Side-chain swaps in a nanobody against an Enterococcus DUF5839 protein

The target is a DUF5839 family protein from Enterococcus, possibly a single domain of it: NLTNHKIQKNELLNKLYPENAIKAHFGDANHMYSWFIPKRFRGKINAGDQVKVLNRNSTDVVMITDIYVEDEDIIKYMKPVIKLVNKNKGTRGAS

The starting nanobody, numbered sequentially along its chain: DVQLVESGGGLVQPGGSLRLSCAASESIFGINVMAWYRQGPGEQRELVAVINDEGGTGYADSVKGRFTISRDNAKNMVYLLMSNLRPEDTAVYYCNRVGQSPWGQGTQVTVSS

Backbone model:
Amino acid sequence: NLTNHKIQKNELLNKLYPENAIKAHFGDANHMYSWFIPKRFRGKINAGDQVKVLNRNSTDVVMITDIYVEDEDIIKYMKPVIKLVNKNKGTRGAS
Amino acid sequence: DVQLVESGGGLVQPGGSLRLSCAASESIFGINVMAWYRQGPGEQRELVAVINDEGGTGYADSVKGRFTISRDNAKNMVYLLMSNLRPEDTAVYYCNRVGQSPWGQGTQVTVSS
């Protein structure tokens, strides 16, 4: 029963917020990179937002230019968005 | 800004092998996911293989056990080693950074007896 409710909730979430990946850049750089959007952040991220992401050597803040739907077989090899950044204060403590 | 040029395609008999190369114009060291795709005549482009910057790899079911993706960051290269080729592998093959455009011209692979 709980499993059935979770499945229904996930299906609704995917229907309302199908975008599961971002395209973003570091600072003023013009090279674009992609990260996946964990379910806890679905519907909470928009183009123009800043987010903290996992990178190979560290965590980094990136500027989102687009959100999009990526193939689930690719998603599992991508690194995640890890934190939403508060634009007004640059707060780091929210989770 | 990063341009990718695919090469290594050709005509091959069923059961044969080819190695495709993807040369990048700039360093790919910081690019976390690279992939090979293919598009047959009248078909949509489909994912074939993926490799992340930590060496994790994935494959479409249709090519598992026959194709191997690899990357050499020092040479700015990604490779697709294709073995035991079949007529249904006939397609233009493209290399790309996941989630990015534009696409290159691709390299034609034709498997025909």
């Amino acid at each position: 029963n709980l499993t059935n409710h979770k499945i229904q909730k996930n299906e609704l979430l995917n229907k309302l917020y199908p975008e599961n990946a971002i395209k973003a850049h570091f600072g003023d750089a013009n090279h674009m990179y992609s990260w996946f959007i964990p379910k806890r952040f679905r519907g909470k991220i928009n183009a123009g937002d800043q987010v903290k992401v996992l990178n190979r050597n560290s965590t980094d803040v990136v500027m989102i230019t687009d959100i999009y739907v990526e193939d689930e077989d690719i998603i599992k090899y991508m690194k995640p968005v890890i934190k939403l950044v508060n634009k007004n204060k640059g707060t780091r403590g929210a989770s | 800004d990063v341009q990718l040029v695919e090469s290594g395609g050709g005509l091959v008999q069923p059961g044969g092998s080819l190695r495709l190369s993807c040369a990048a114009s700039e360093s790919i060291f910081g690019i976390n996911v690279m992939a090979w795709y293919r598009q047959g005549p009248g078909e949509q482009r489909e994912l074939v293989a993926v490799i992340n910057d930590e060496g994790g790899t994935g494959y479409a079911d249709s090519v598992k056990g026959r194709f191997t993706i690899s990357r050499d960051n020092a040479k700015n290269m990604v490779y697709l080693l294709m073995s035991n080729l079949r007529p249904e592998d006939t397609a233009v093959y493209y290399c790309n950074r996941v989630g990015q455009s534009p696409w290159g011209q691709g390299t034609q692979v034709t498997v025909s007896s």

All structures and binding outcomes here are computed predictions, with no measured affinities behind them.

True or false: relative to the starting binder, I28D+G56D+T57Q would favor predicted binding. Prediction: true. In CDR2, D56 rests against target Y77, which glycine only grazed, and Q57 keeps threonine's backbone hydrogen bond to that tyrosine. In CDR1, D28 edges toward target H31 and Y33, while binder E26 loses its hydrogen bond to H31. Fuller coverage of Y77 may help, though no swap is tested alone. This design becomes the parent, the best so far, on which further swaps are made.

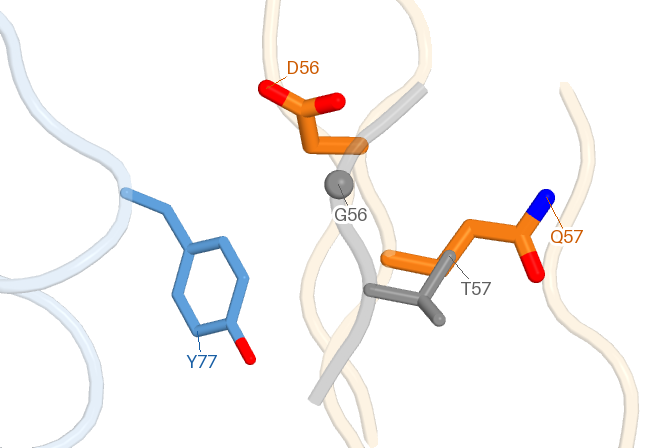
T57Q and G56D beside target Y77, with old side chains gray, new ones orange and target residues blue. Each close-up shows one of several predicted models, with close polar atoms joined by dashes; the text goes by what most predictions agree on, which may be fewer bonds.

Is the interaction likely to be reinforced by D28K+I31T+G58K? Prediction: no, likely undermined. In CDR1, K28 lies against target F26 and Y33, which the smaller, polar T31 abandons for W35 and N55. In CDR2, K58 reaches target D73 and Y77, but binder Q57 loses its bond to Y77 and V98 leaves target M78. The new contacts apparently do not repay the disruption, and the parent stays.

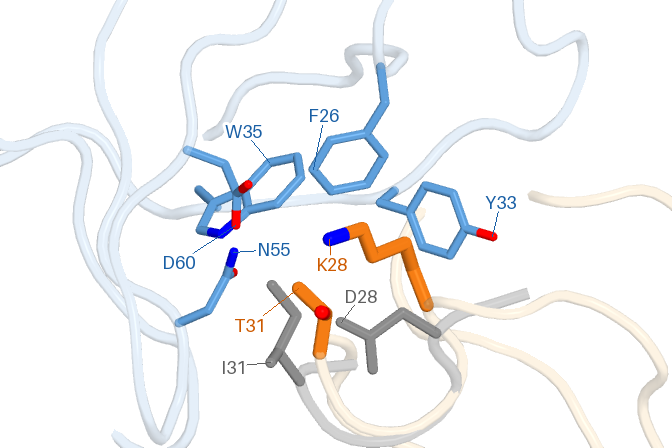
D28K and I31T near target F26, Y33, W35 and N55, with the old binder laid onto the new pose.

True or false: I31L+Q100L makes the nanobody a weaker predicted binder. Prediction: false; its binding barely shifts. L31 keeps isoleucine's hydrophobic contact with target F26 and Y33 and adds R56. In CDR3, L100 still meets target M32 but trades glutamine's hydrogen bond to S34 for contact with K23. Gains and losses may cancel, and neither swap is kept.

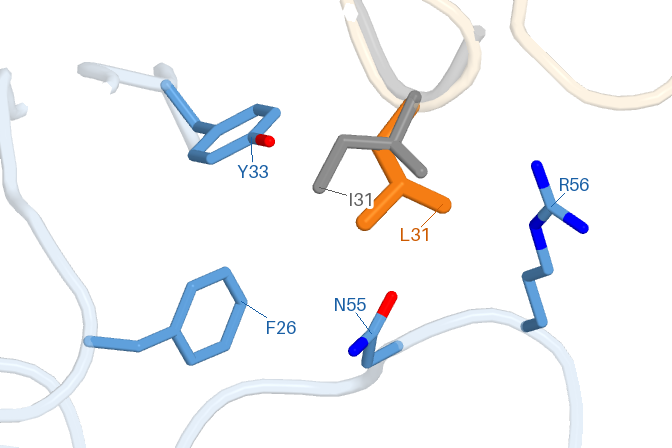
I31L among target F26, Y33, N55 and R56.

True or false: relative to the parent, N52S+Q100L would favor predicted binding. Prediction: false; binding would be about the same. In CDR2, S52 still touches target Y77 but lacks asparagine's hydrogen bond to its backbone. L100 keeps target M32 and gives up S34. Both hydrogen bonds seem dispensable, yet the parent is not displaced.

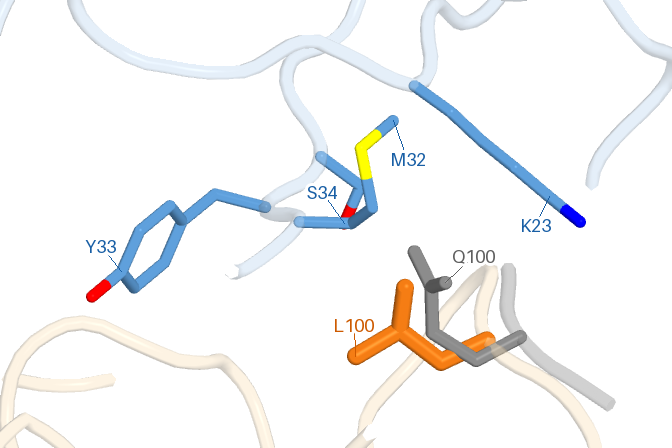
Q100L near target K23, M32, Y33 and S34.

Is the interaction likely to be reinforced by G30K+G58Y? Prediction: no, likely undermined. K30 in CDR1 finds no lasting partner, where glycine brushed target R56. Y58 lies against target D73 and Y77 and hydrogen-bonds to D73, while binder framework residue Y37 loses target I74. Bulk at 58 may nudge the binder off this helix, or either glycine may be needed for loop shape.

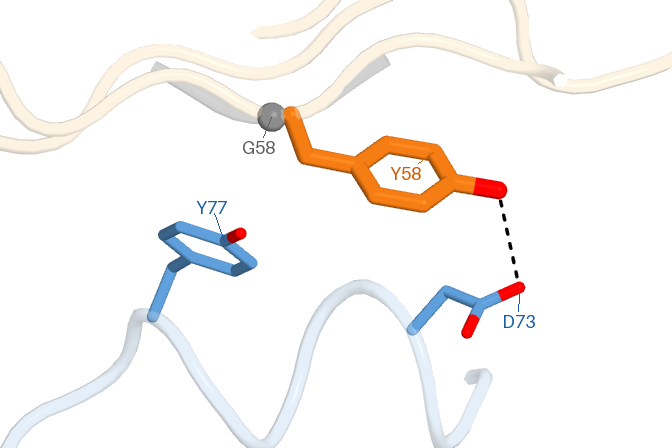
G58Y beside target D73 and Y77.

True or false: N32S+G58F makes the nanobody a weaker predicted binder. Prediction: true. In CDR1, the shorter S32 scarcely reaches target Y33, which asparagine rested on. F58 meets target D73 and Y77, but binder V50 loses Y77. Every large residue tried at 58 adds contact locally while others vanish, suggesting that glycine fits better, although each came with other swaps.

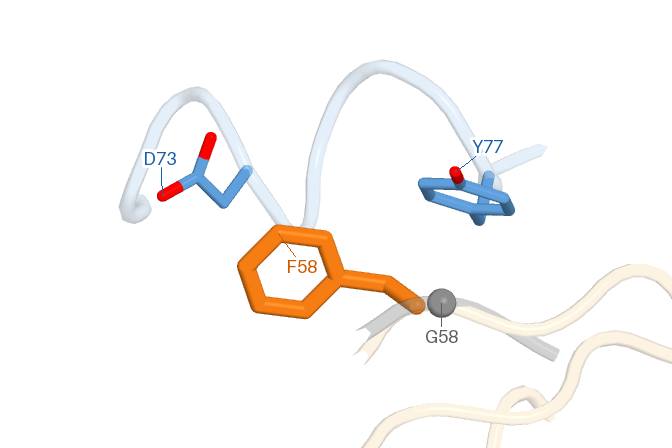
G58F beside target D73 and Y77.

True or false: relative to the parent, N52L+Q57L+G99A would favor predicted binding. Prediction: false; it would strongly disfavor binding. The model cannot place this binder reliably, so its contacts are unknown. In the parent, N52 and Q57 hydrogen-bond to target Y77, and the backbone of G99 in CDR3 bonds to K23. Even a methyl group might crowd that close approach, but the leucines could also be responsible.

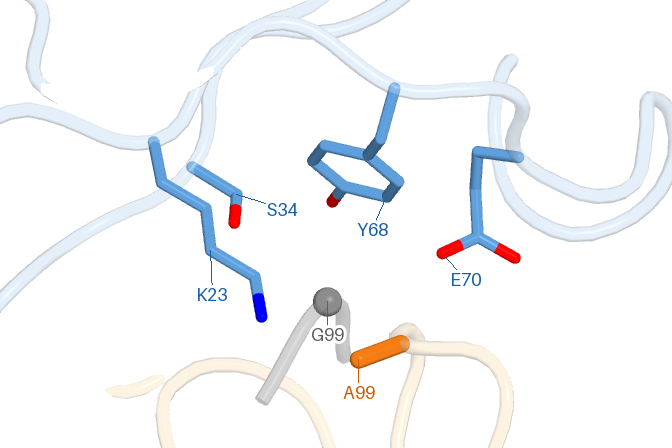
G99A near target K23, S34, Y68 and E70.

Is the interaction likely to be reinforced by D53Y+V98H? Prediction: no, likely much undermined. No dependable complex emerges. Tyrosine removes the charge with which D53 in CDR2 forms a salt bridge to target K79. In CDR3, V98 bonds to target S34 through its backbone and nestles against E70, I74 and M78, a largely hydrophobic spot that may reject a larger, polar ring.

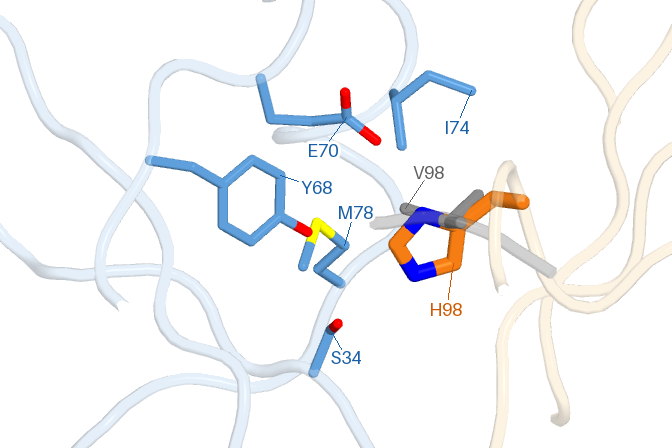
V98H among target S34, Y68, E70, I74 and M78.

True or false: N32H+N52S makes the nanobody a weaker predicted binder. Prediction: false, it becomes stronger. H32 keeps the contact with target Y33, which binder Q100 now also touches, and S52 stays on Y77 without the hydrogen bond. Since N52S brought no gain alongside Q100L, histidine's ring against Y33 is a plausible contributor, though it is not isolated. This design is the new parent.

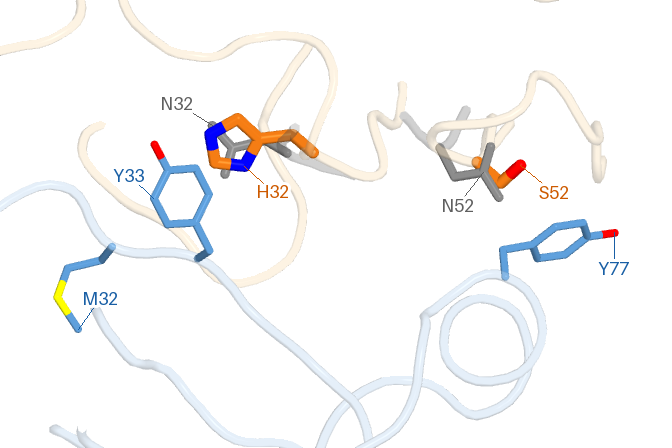
N32H and N52S with target M32, Y33 and Y77.

True or false: relative to the parent, I31N+D53S+V98H would favor predicted binding. Prediction: false; it would strongly disfavor binding. The binder's placement is uncertain. Asparagine puts a polar group where I31 met target F26 and Y33, serine cannot form the salt bridge to K79, and histidine again replaces the compact V98. Any of these could be costly.

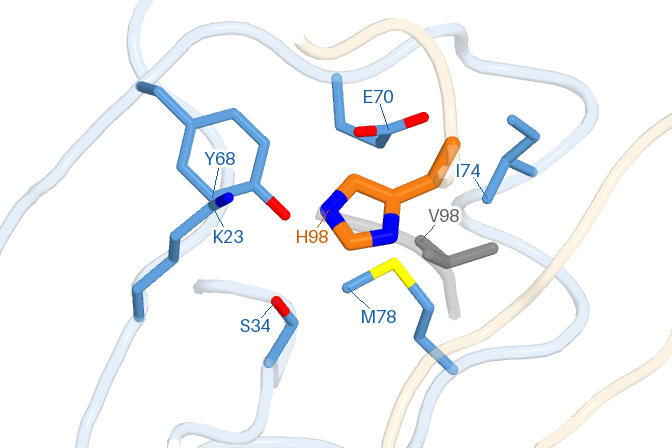
V98H near target K23, S34, E70, I74 and M78.

Is the interaction likely to be reinforced by S52R+D53H? Prediction: no, likely much undermined. The model settles on no trustworthy arrangement. A long, positive arginine replaces the small serine against target Y77, while the acid facing K79 disappears. Both crowding and a poorer charge match are plausible.

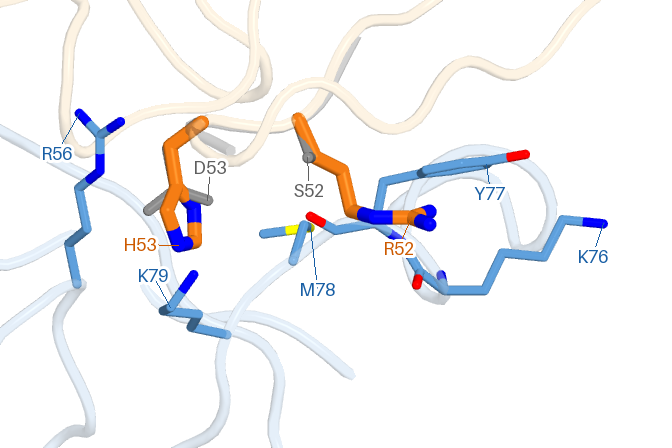
D53H and S52R near target R56, Y77 and K79, with the variant laid onto the earlier design's pose.

True or false: H32Y+D53Y makes the nanobody a weaker predicted binder. Prediction: true, much weaker. Again the complex is poorly defined. Y32 enlarges the ring facing target Y33, and Y53 forfeits the charge pairing with K79. Because every replacement of D53 has fared badly, this says little about tyrosine at 32.

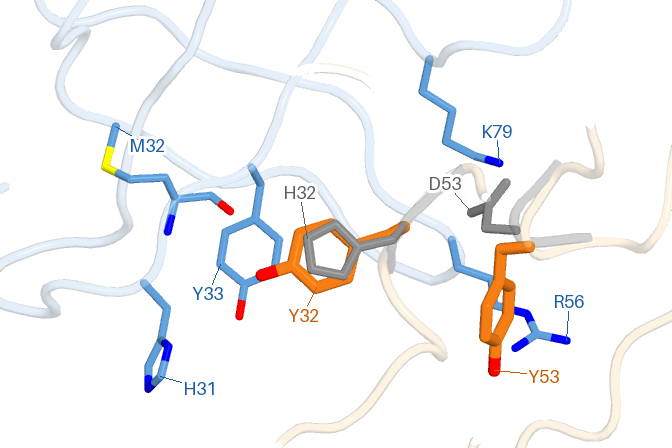
D53Y and H32Y near target M32, Y33, R56 and K79, with the variant laid onto the earlier design's pose.

True or false: relative to the parent, D56E+G99L would favor predicted binding. Prediction: false; it would strongly disfavor binding. No credible docking results. E56 merely lengthens the acid beside target Y77, whereas L99 adds bulk where the binder's backbone bonds to K23. Together with the alanine design, this hints that position 99 has no room for a side chain.

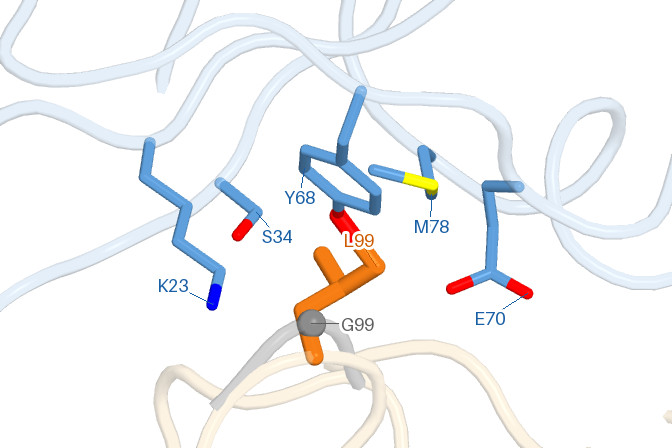
G99L near target K23, S34, Y68, E70 and M78.

Is the interaction likely to be reinforced by G58Y+V98I+Q100I? Prediction: no, likely much undermined. The binder cannot be positioned with confidence. Y58 revisits a doubtful swap, I98 enlarges the valine against target I74 and M78, and I100 removes the side-chain bond to S34. Leucine was tolerated at 100, so that lost bond alone is an unlikely cause.

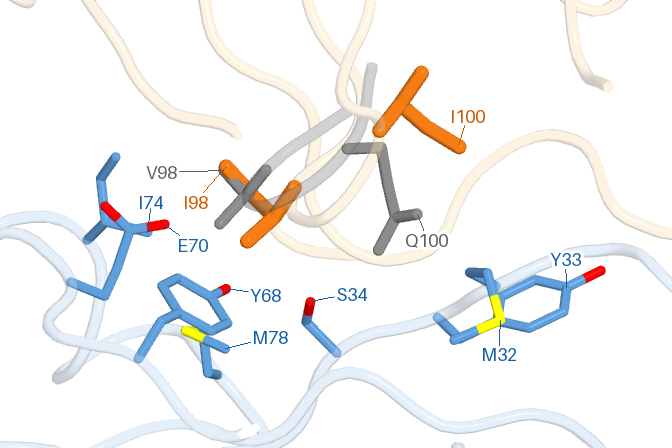
V98I and Q100I near target M32, S34, I74 and M78.

True or false: D56R+Q100W makes the nanobody a weaker predicted binder. Prediction: true, much weaker. Binder R56 stays on target Y77 and adds a hydrogen bond to the K76 backbone. W100, however, holds none of glutamine's contacts with target M32, Y33 and S34, and binder V98 loses its backbone bond to S34. Tryptophan may be too large for CDR3 to seat properly, a cost that new bonds elsewhere do not offset.

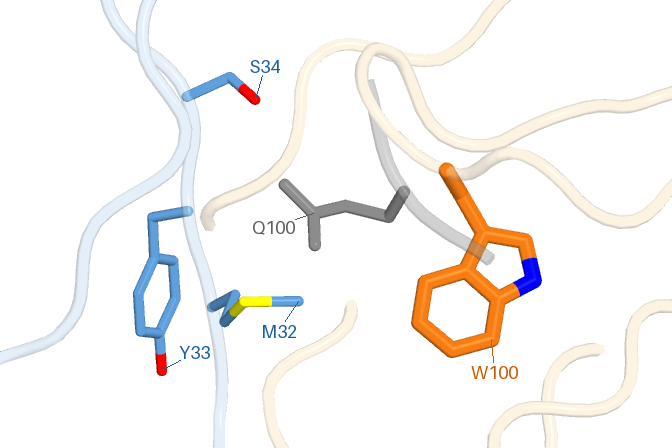
Q100W near target M32, Y33 and S34.

True or false: relative to the parent, V33A+E54Q+Q100W would favor predicted binding. Prediction: false; it would strongly disfavor binding. No reliable structure is obtained. Alanine trims the CDR1 valine that touched target Y77 and M78, and glutamine neutralizes E54 in CDR2, another salt-bridge partner of K79. With tryptophan also present, the cause cannot be singled out.

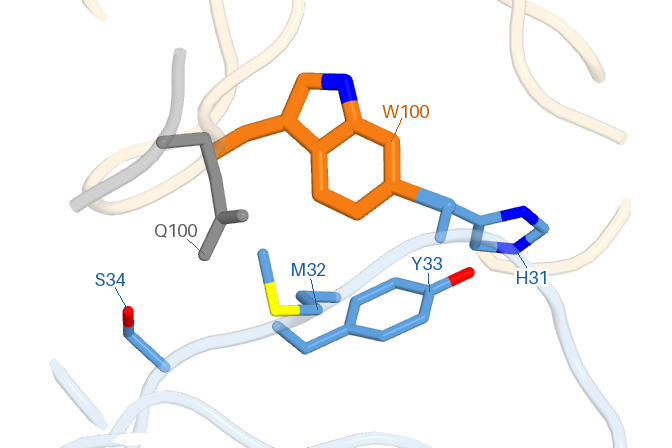
Q100W near target H31, M32, Y33 and S34.

Is the interaction likely to be reinforced by S27N+Q100L? Prediction: yes, likely reinforced. N27 in CDR1 just reaches target H31 and Y33, where serine had no steady partner. L100 gives up the bond to target S34 but lies against K23, M32 and Y33, a surface suited to an aliphatic chain. Earlier designs with Q100L were level with their parent, so the gain may depend on N27 or the inherited H32. This design becomes the parent.

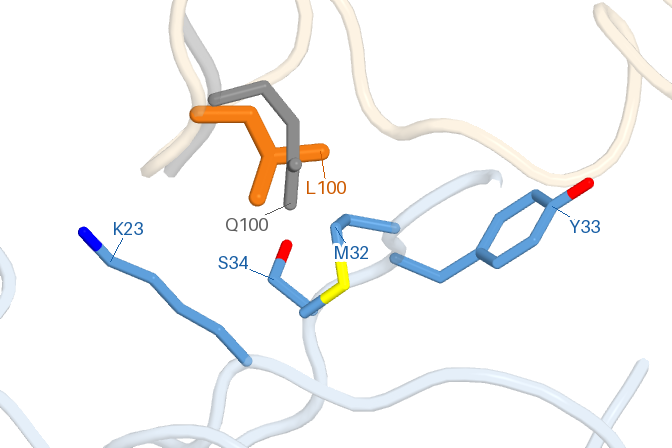
Q100L among target K23, M32, Y33 and S34.

True or false: V50I+D53F makes the nanobody a weaker predicted binder. Prediction: true, much weaker. In CDR2, I50 keeps target Y77 and adds I74. F53 leans on target R56 but cannot pair with K79. The lost salt bridge is the likelier cause, as all designs lacking D53 fall far behind, though none changes it alone.

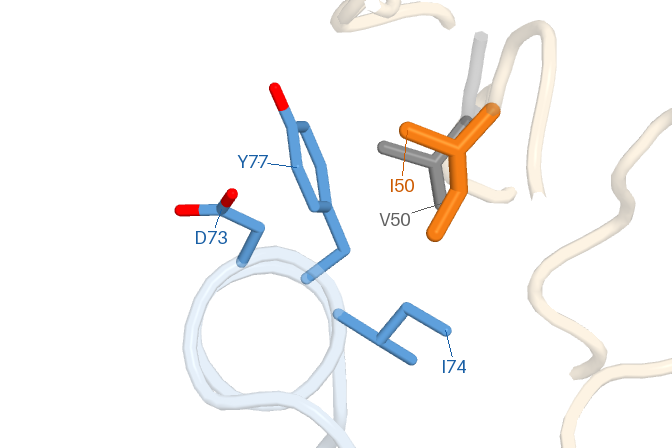
V50I beside target D73, I74 and Y77.

The best design overall carries S27N+I28D+N32H+N52S+G56D+T57Q+Q100L and is predicted to bind far better than the start: DVQLVESGGGLVQPGGSLRLSCAASENDFGIHVMAWYRQGPGEQRELVAVISDEGDQGYADSVKGRFTISRDNAKNMVYLLMSNLRPEDTAVYYCNRVGLSPWGQGTQVTVSS

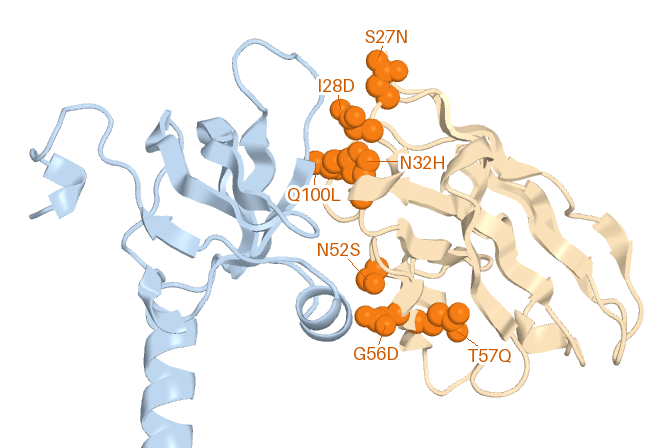
The final complex, with the target pale blue, the binder pale orange and side chains that differ from the start as orange spheres.

The predictions favor acids at binder positions 53 and 54 facing target K79, with the strongest case for D53. They favor surrounding target Y77 with modest side chains, V33, V50, S52 and D56, plus the backbone bond from Q57, while framework Y37 and L47 cover target I74. Target Y33 suits a hydrophobic residue at 31, histidine at 32 and D28, which hydrogen-bonds to it in the final model. In CDR3, they favor compact V98 against target I74 and M78, the backbone bonds of V98 and G99 to target S34 and K23, and leucine or glutamine at 100.

Designs are predicted to fare worse when they replace D53, enlarge V98, add side chains at G58 or G99, make position 31 polar, or put tryptophan at 100. Since these swaps always came in combination, each warning remains an inference.